The starting design is a 118-residue nanobody directed at an HK97 gp10 family phage protein from Bacillus.

Target: MRIAVQVDGFDDALRRLERFGQDVEKRQVRALRAGGNVLRDGMRAEVPVSEIDHKHIKDDIKVRQTPKKDRPIPNAVSFDIGPGKETAWRAKFVHNGYVAKNGRFVRGNPFAVRAYRLKRVAINQAVMNEMRKGARS

Starting nanobody: EVQLQASGGGLVQPGGSLRLSCAASGITLNNYLMSWYRQAPGKQREVVATIISGDKTLYQDSVEGRFTISRDMAKNTVYLQMNSLKPEDTAVYFCNARSRDHYPENYWGQGTQVTVSS

This is the structural model for those sequences.
């Protein structure tokens, strides 16, 4: 299961590309992948690492283009950044918390939300840098 | 328990209008990105309108100027006003709620059929 992330400010950049009549999709893909990589690195830094010998969430964070049928913003590509199939189920419990068998609430560790908030400026800068390269060519 | 109940579909002639409603329970709209998607027969589902905040709305190019997404926070309901309907707007329309703060929450309503035919 994927954690879907949309980069803030992308709609303004998209409007500038539309004014130029350029291949908007290719530029979106490059720019969003760059921002997605920044977020992935942030998530890797923030996610807790278990002492158990299994696939760690840290090592299963993917940067994937959102399938067209699941894109949340019209006329825009988007990327999903988060745990892949092997760890997504554990990542939900780690992130959101859960109620233990003894009835105690185990507090979540929202590493993805925290990573996004910590890296918001760097993500936007990475996206905008790629958009500016496209405008120059 | 989160539920999104979509309604308001129907049969309409080209040039007509319909208003879709999506009543939400179990969530508060201000924490969610709310969208309308549609799926025409034999085609992939696609997002046609999204409301991020009370005034920030985004539309698919093919519906901009004809469709208006809005929300009523008191009724916890999202609307899609569809004007100047065309046969190509024929589809099942779905309401969707996605976490605004990048939490892994994604909720779908049942579809409501819109048919535009003379």
């Amino acid at each position: 299961m994927r954690i879907a992330v949309q980069v803030d400010g992308f709609d303004d950049a998209l409007r500038r590309l539309e004014r130029f009549g350029q291949d908007v999709e290719k530029r979106q893909v490059r720019a969003l992948r760059a921002g997605g990589n920044v977020l992935r690195d942030g998530m890797r830094a923030e996610v807790p690492v278990s002492e158990i010998d299994h696939k760690h969430i840290k090592d299963d964070i993917k940067v994937r283009q959102t399938p067209k049928k699941d894109r949340p913003i019209p006329n825009a590509v988007s990327f999903d950044i988060g745990p892949g199939k092997e760890t997504a189920w554990r990542a939900k419990f780690v992130h959101n918390g859960y109620v233990a068998k003894n009835g105690r609430f185990v507090r979540g560790n929202p590493f993805a939300v925290r990573a996004y908030r910590l890296k918001r400026v760097a993500i936007n800068q990475a996206v905008m840098n790629e958009m500016r390269k496209g405008a120059r060519s | 328990e989160v539920q999104l109940q979509a309604s308001g579909g129907g049969l309409v002639q080209p040039g007509g209008s319909l208003r879709l409603s999506c009543a939400a329970s179990g969530i508060t709209l201000n924490n969610y990105l709310m969208s309308w998607y549609r799926q025409a027969p034999g085609k992939q589902r696609e997002v046609v309108a999204t409301i991020i905040s009370g005034d920030k709305t985004l539309y698919q190019d093919s519906v901009e100027g004809r469709f208006t997404i809005s929300r009523d926070m008191a009724k916890n309901t999202v609307y899609l006003q569809m004007n100047s309907l065309k046969p190509e707007d024929t589809a099942v329309y779905f309401c969707n709620a996605r976490s605004r703060d990048h939490y892994p929450e994604n909720y779908w309503g049942q579809g409501t059929q819109v048919t535009v035919s003379s």

Residues are numbered sequentially along each chain, without an antibody scheme. All structures and outcomes here are computed predictions, not measurements.

The nanobody lies against the target's K69–N75 loop. Its Y37, R45, T50 and R98 hydrogen-bond to that loop's backbone, V47 and L58 pack against the loop, and Y59 and D61 bond to target N75. Binder R45 and K56 form salt bridges with target D70 and D11, respectively. In CDR3, H102, Y103 and P104 reach a separate patch comprising target I3, H95, V113 and Y116. This design is the first baseline.

## Variant 1: Y103L + P104Y

From what the model says, Y103L + P104Y likely enhances binding. In CDR3, Y103 lies on target H95 and V113, whereas L103 nestles among I3, P83, A91, H95 and F111 and bonds through its backbone to N96. P104 contacts only target I3; Y104 hydrogen-bonds to the backbone of P83 and rests on A88 and K92. Leucine seems to fit a largely nonpolar pocket while tyrosine covers its rim, though their contributions cannot be separated here. The pair becomes the baseline.

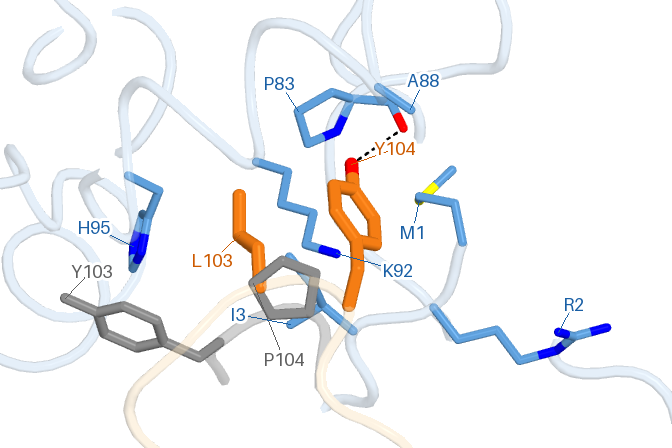
Y103L + P104Y near target I3, P83, A88, K92 and H95, with the old binder overlaid on the new pose: old side chains gray, new ones orange, target residues blue. Each close-up shows one of several predicted models, with close polar atoms joined by dashes; some don't hold up in repeat predictions, and the text doesn't count them.

## Variant 2: Y59D

As far as predicted binding goes, Y59D is strongly detrimental. Y59, in CDR2, bonds to target N75 through its backbone, which aspartate could also do. Yet the variant cannot be placed reliably on the target, so contacts offer no explanation. Y59 stays.

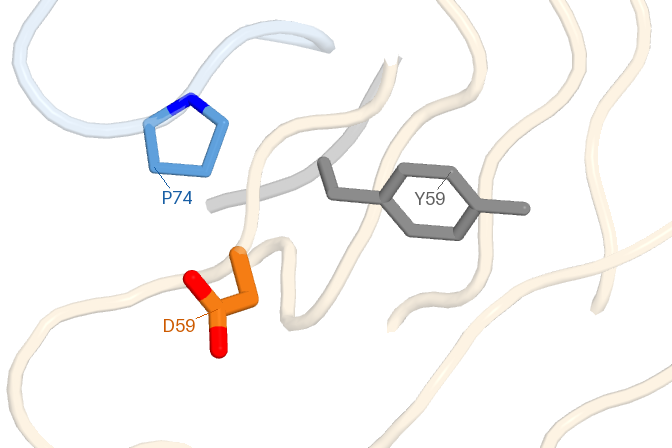
Y59D beside target P74.

## Variant 3: Y104T

With Y104T present, the binder's hold is expected to loosen. Threonine only grazes target R2 and N96, giving up tyrosine's bond to P83 and its packing on A88 and K92. Binder L103 also loses target H95. The short side chain probably cannot span the rim, and Y104 is retained.

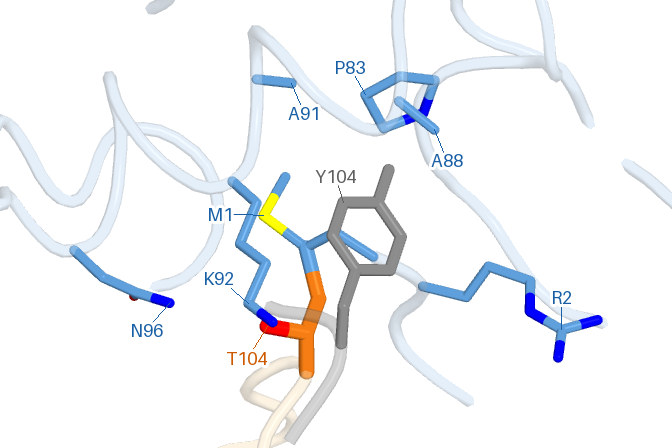
Y104T among target R2, P83, A88, K92 and N96.

## Variant 4: L33F + R100S

For L33F + R100S, the computed verdict is strongly unfavorable. L33, in CDR1, packs against target P72, while the bulkier F33 merely brushes Q6. In CDR3, R100's faint contact with target V113 gives way to no lasting contact for serine. Lost proline packing may contribute, but the pair alone cannot apportion the cost. Neither mutation is kept.

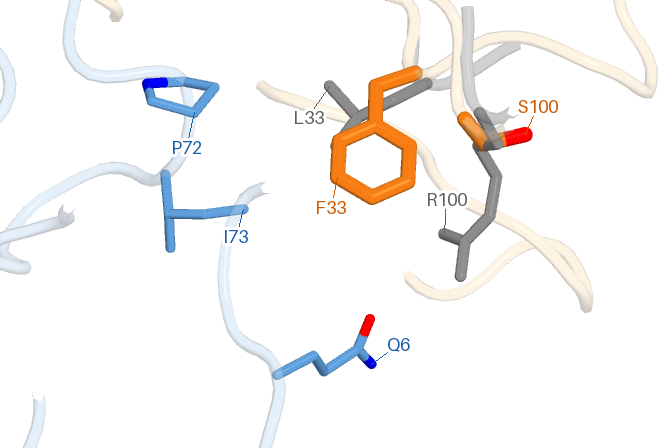
L33F + R100S with target Q6, P72 and I73.

## Variant 5: L58W + H102Q

The L58W + H102Q variant is predicted to lose much of its affinity. In CDR2, W58 covers target I73 and P74 as leucine does. In CDR3, H102 rests on target N96, but Q102 only skims A4 and V5. The binder moves, gaining contacts with target F10, L14 and P72 while its framework loses bonds to the K69 and R71 backbone. Either mutation could drive the shift, and the baseline stands.

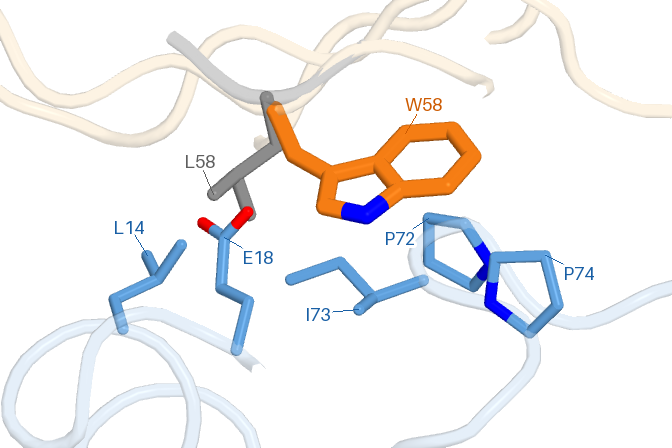
L58W near target L14, E18, P72, I73 and P74, with the old binder overlaid on the new pose.

## Variant 6: L33F

Introducing L33F alone lowers the modelled affinity. The side chain leaves target P72 for F10 and the binder repositions. CDR3 picks up target Q6, V113 and Y116, but binder Y37 and Q44 release D70 and K69. The ring may be too large for the original seating. The milder loss than in variant 4 suggests that R100S adds a cost there. L33 remains.

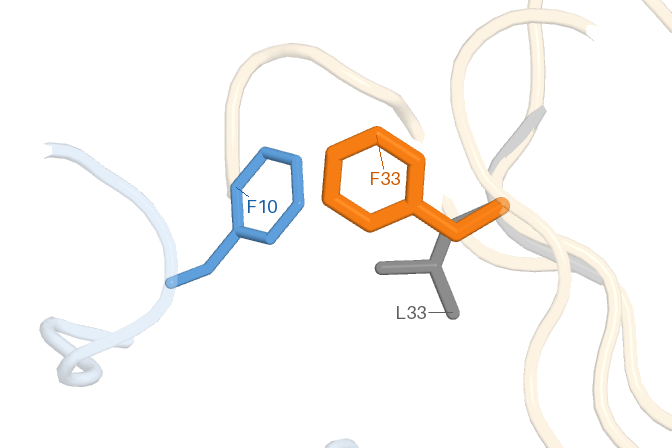
L33F and target F10, with the old binder overlaid on the new pose.

## Variant 7: Y59S

According to the model, Y59S likely diminishes binding. Serine preserves the backbone bond to target N75, yet the binder slides, adding contacts with I73 and P74 while its Y37 and Q44 lose D70 and K69. Since aspartate also fares poorly, the tyrosine ring may help support the nanobody's own binding surface. The mutation is dropped.

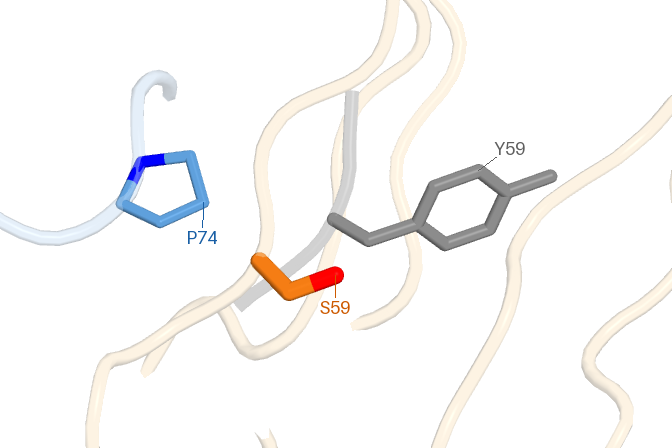
Y59S beside target P74.

## Variant 8: I52M

For predicted binding, I52M is detrimental. I52, in CDR2, has no persistent target contact, and methionine only glances off target Q6 and I73. These contacts do not explain the decline; the branched isoleucine may simply brace CDR2 better. I52 stays.

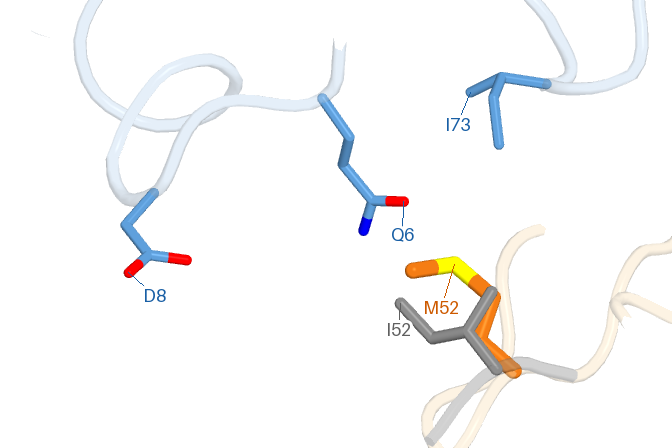
I52M near target Q6, D8 and I73.

## Variant 9: L103I + Y104R

With L103I + Y104R, the binder's hold is expected to loosen sharply. I103 keeps target I3 and H95 but loses P83, A91, F111 and the bond to N96. R104 scarcely reaches target R2 and A4, abandoning tyrosine's contacts, although binder H102 gains target Y116. Isoleucine's earlier branch may fit the pocket poorly, and arginine may be unwelcome near target K92 and R2. Their effects are unresolved, and both are discarded.

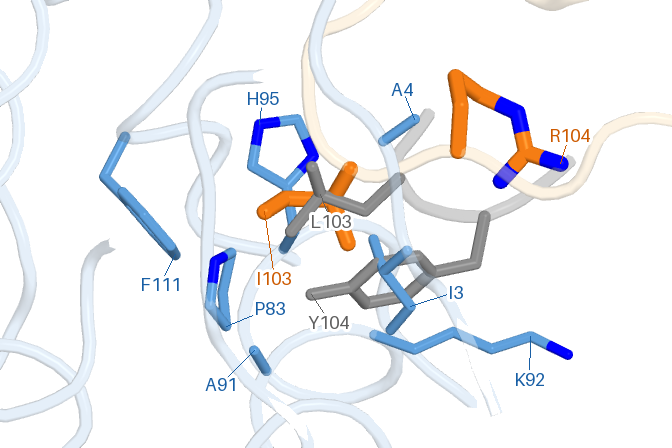
L103I + Y104R among target I3, A4, P83, A91, K92, H95 and F111.

## Variant 10: L103K

The computed call on L103K is strongly unfavorable. Lysine holds none of leucine's pocket contacts, plausibly because burying a charge beside target P83 and F111 is costly. Binder K56 gains a salt bridge to target D11, while Q44 loses target K69. L103 is retained.

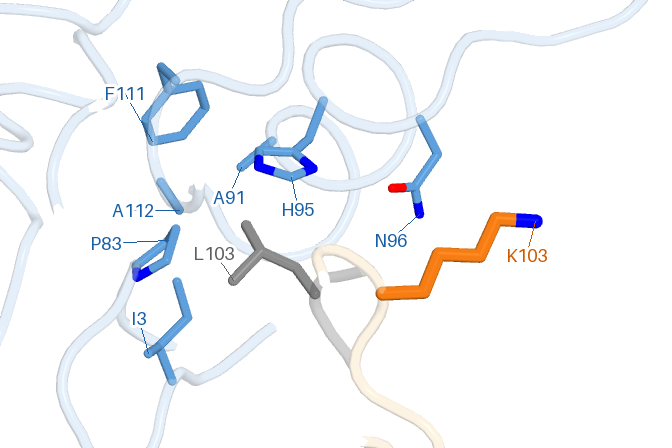
L103K with target I3, P83, A91, H95, N96 and F111.

## Variant 11: Y59N + R100E

The Y59N + R100E variant loses affinity in the prediction. N59 keeps the backbone bond to target N75, E100 lacks even arginine's light touch on target V113, and binder Y37 loses its bond to the target's D70 backbone. This fits a supporting role for Y59, but the charge reversal could also be responsible. The baseline is unchanged.

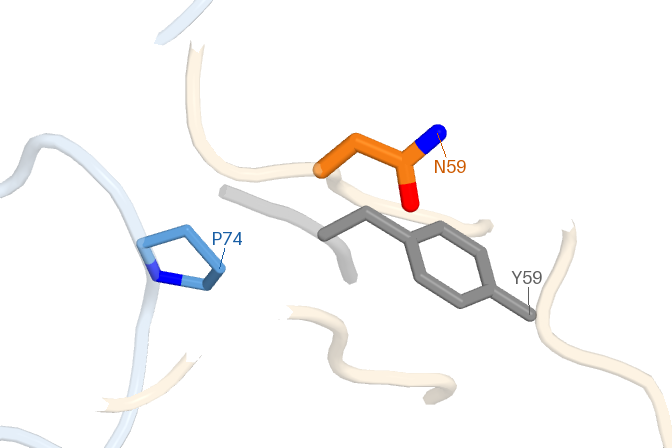
Y59N beside target P74.

## Variant 12: L33V + D101S

Introducing L33V + D101S greatly lowers the predicted affinity. In the baseline, L33 lies on target P72, and D101 in CDR3 lightly meets target H95 and V113. The variant has no dependable modelled placement, so its contacts cannot reveal which mutation matters. Neither is carried forward.

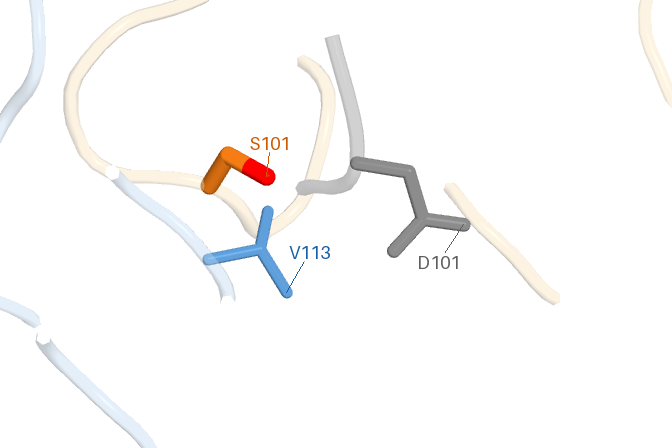
D101S near target V113, with the variant overlaid on the baseline's pose.

## Variant 13: R98Y

The model indicates that R98Y likely enhances binding. In CDR3, R98 bonds to the target's D70 backbone and packs on P72. Y98 instead lies against target R2 and hydrogen-bonds to its backbone. Tyrosine seems suited to this N-terminal stretch, offering a flat ring and a hydroxyl without bringing positive charge near the target's arginine. R98Y joins Y103L + P104Y in the baseline.

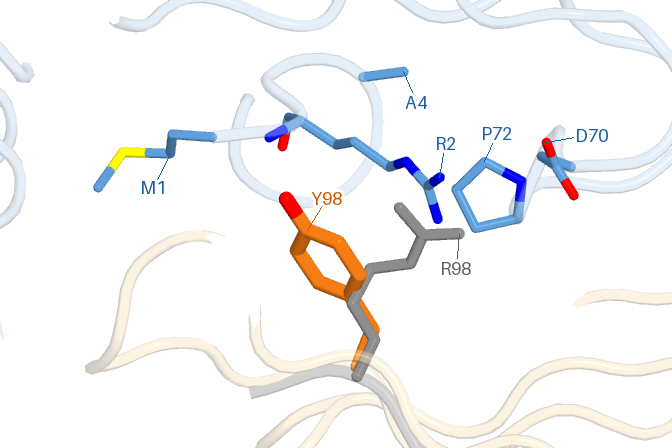
R98Y with target M1, R2, A4, D70 and P72.

## Variant 14: L103S

In terms of predicted binding, L103S is strongly detrimental. Serine gives up target P83, H95, F111 and N96 and hardly reaches I3 and A4. The binder shifts: its H102 leaves target N96, and Y104 trades target P83 and A88 for M1 and H95. A small polar residue apparently cannot fill the pocket or keep its neighbors in place. L103 stays.

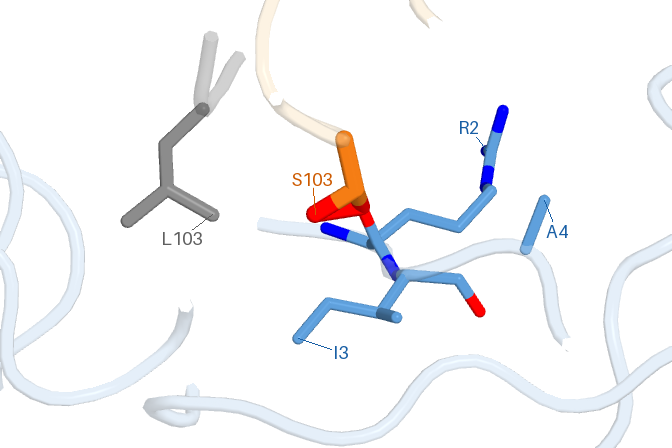
L103S near target R2, I3 and A4, with the old binder overlaid on the new pose.

## Variant 15: Y98F

With Y98F present, the modelled hold loosens markedly. Without the hydroxyl, the bond to the target's R2 backbone disappears and the ring moves onto A4 and P72. The binder resettles, gaining contacts with target M1, P72 and I73, but its H102 and L103 lose target N96, and L103 also leaves P83. The hydroxyl therefore seems to help position CDR3. Y98 is kept.

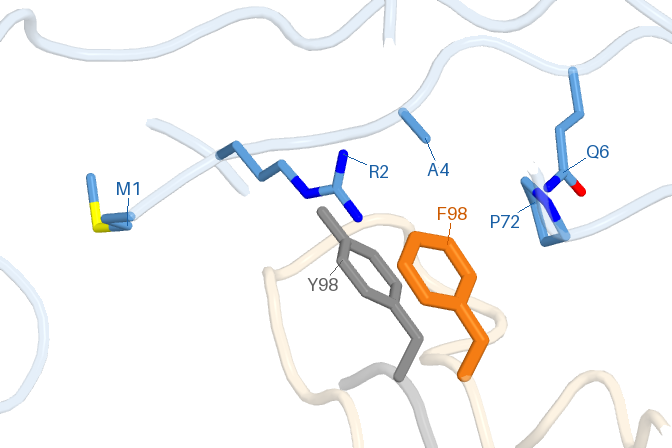
Y98F with target M1, R2, A4, Q6 and P72.

## The resulting design

The best design is variant 13, carrying R98Y + Y103L + P104Y. Its interface is confidently modelled, and its predicted binding is far better than the starting nanobody's.

Final nanobody: EVQLQASGGGLVQPGGSLRLSCAASGITLNNYLMSWYRQAPGKQREVVATIISGDKTLYQDSVEGRFTISRDMAKNTVYLQMNSLKPEDTAVYFCNAYSRDHLYENYWGQGTQVTVSS

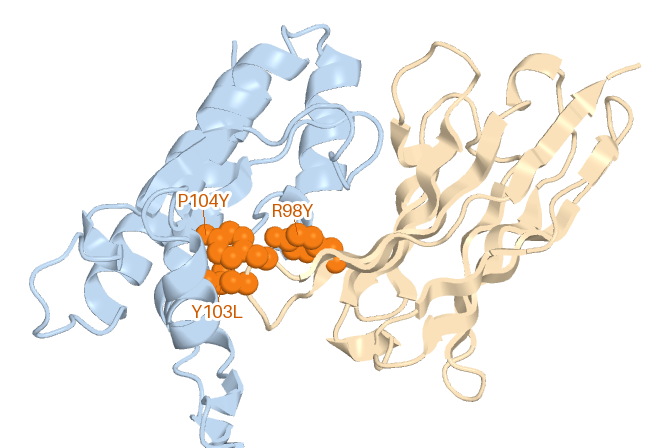
The final complex, with the target pale blue, the binder pale orange and the side chains that differ from the start as orange spheres.

The predictions favor a binder that grips the target's K69–N75 loop while seating CDR3 beside P83. Along the loop, binder Y37, R45, T50, Y59 and D61 supply hydrogen bonds, and Q44, V47 and L58 supply packing. Binder R45 and K56 provide positive partners for target D70 and D11.

In CDR3, the predictions favor leucine at 103 to fill the pocket of target P83, H95 and F111. They favor tyrosine at 104 to cover target A88 and K92 and bond to the P83 backbone, and tyrosine at 98, hydroxyl included, to engage target R2.

They disfavor a charged or small polar residue at 103, threonine at 104, and phenylalanine at 98 or 33. Binder Y59 and I52 are also best left alone, though their side chains show little direct engagement. New contacts elsewhere do not compensate in these models when the target's loop or pocket is partly released.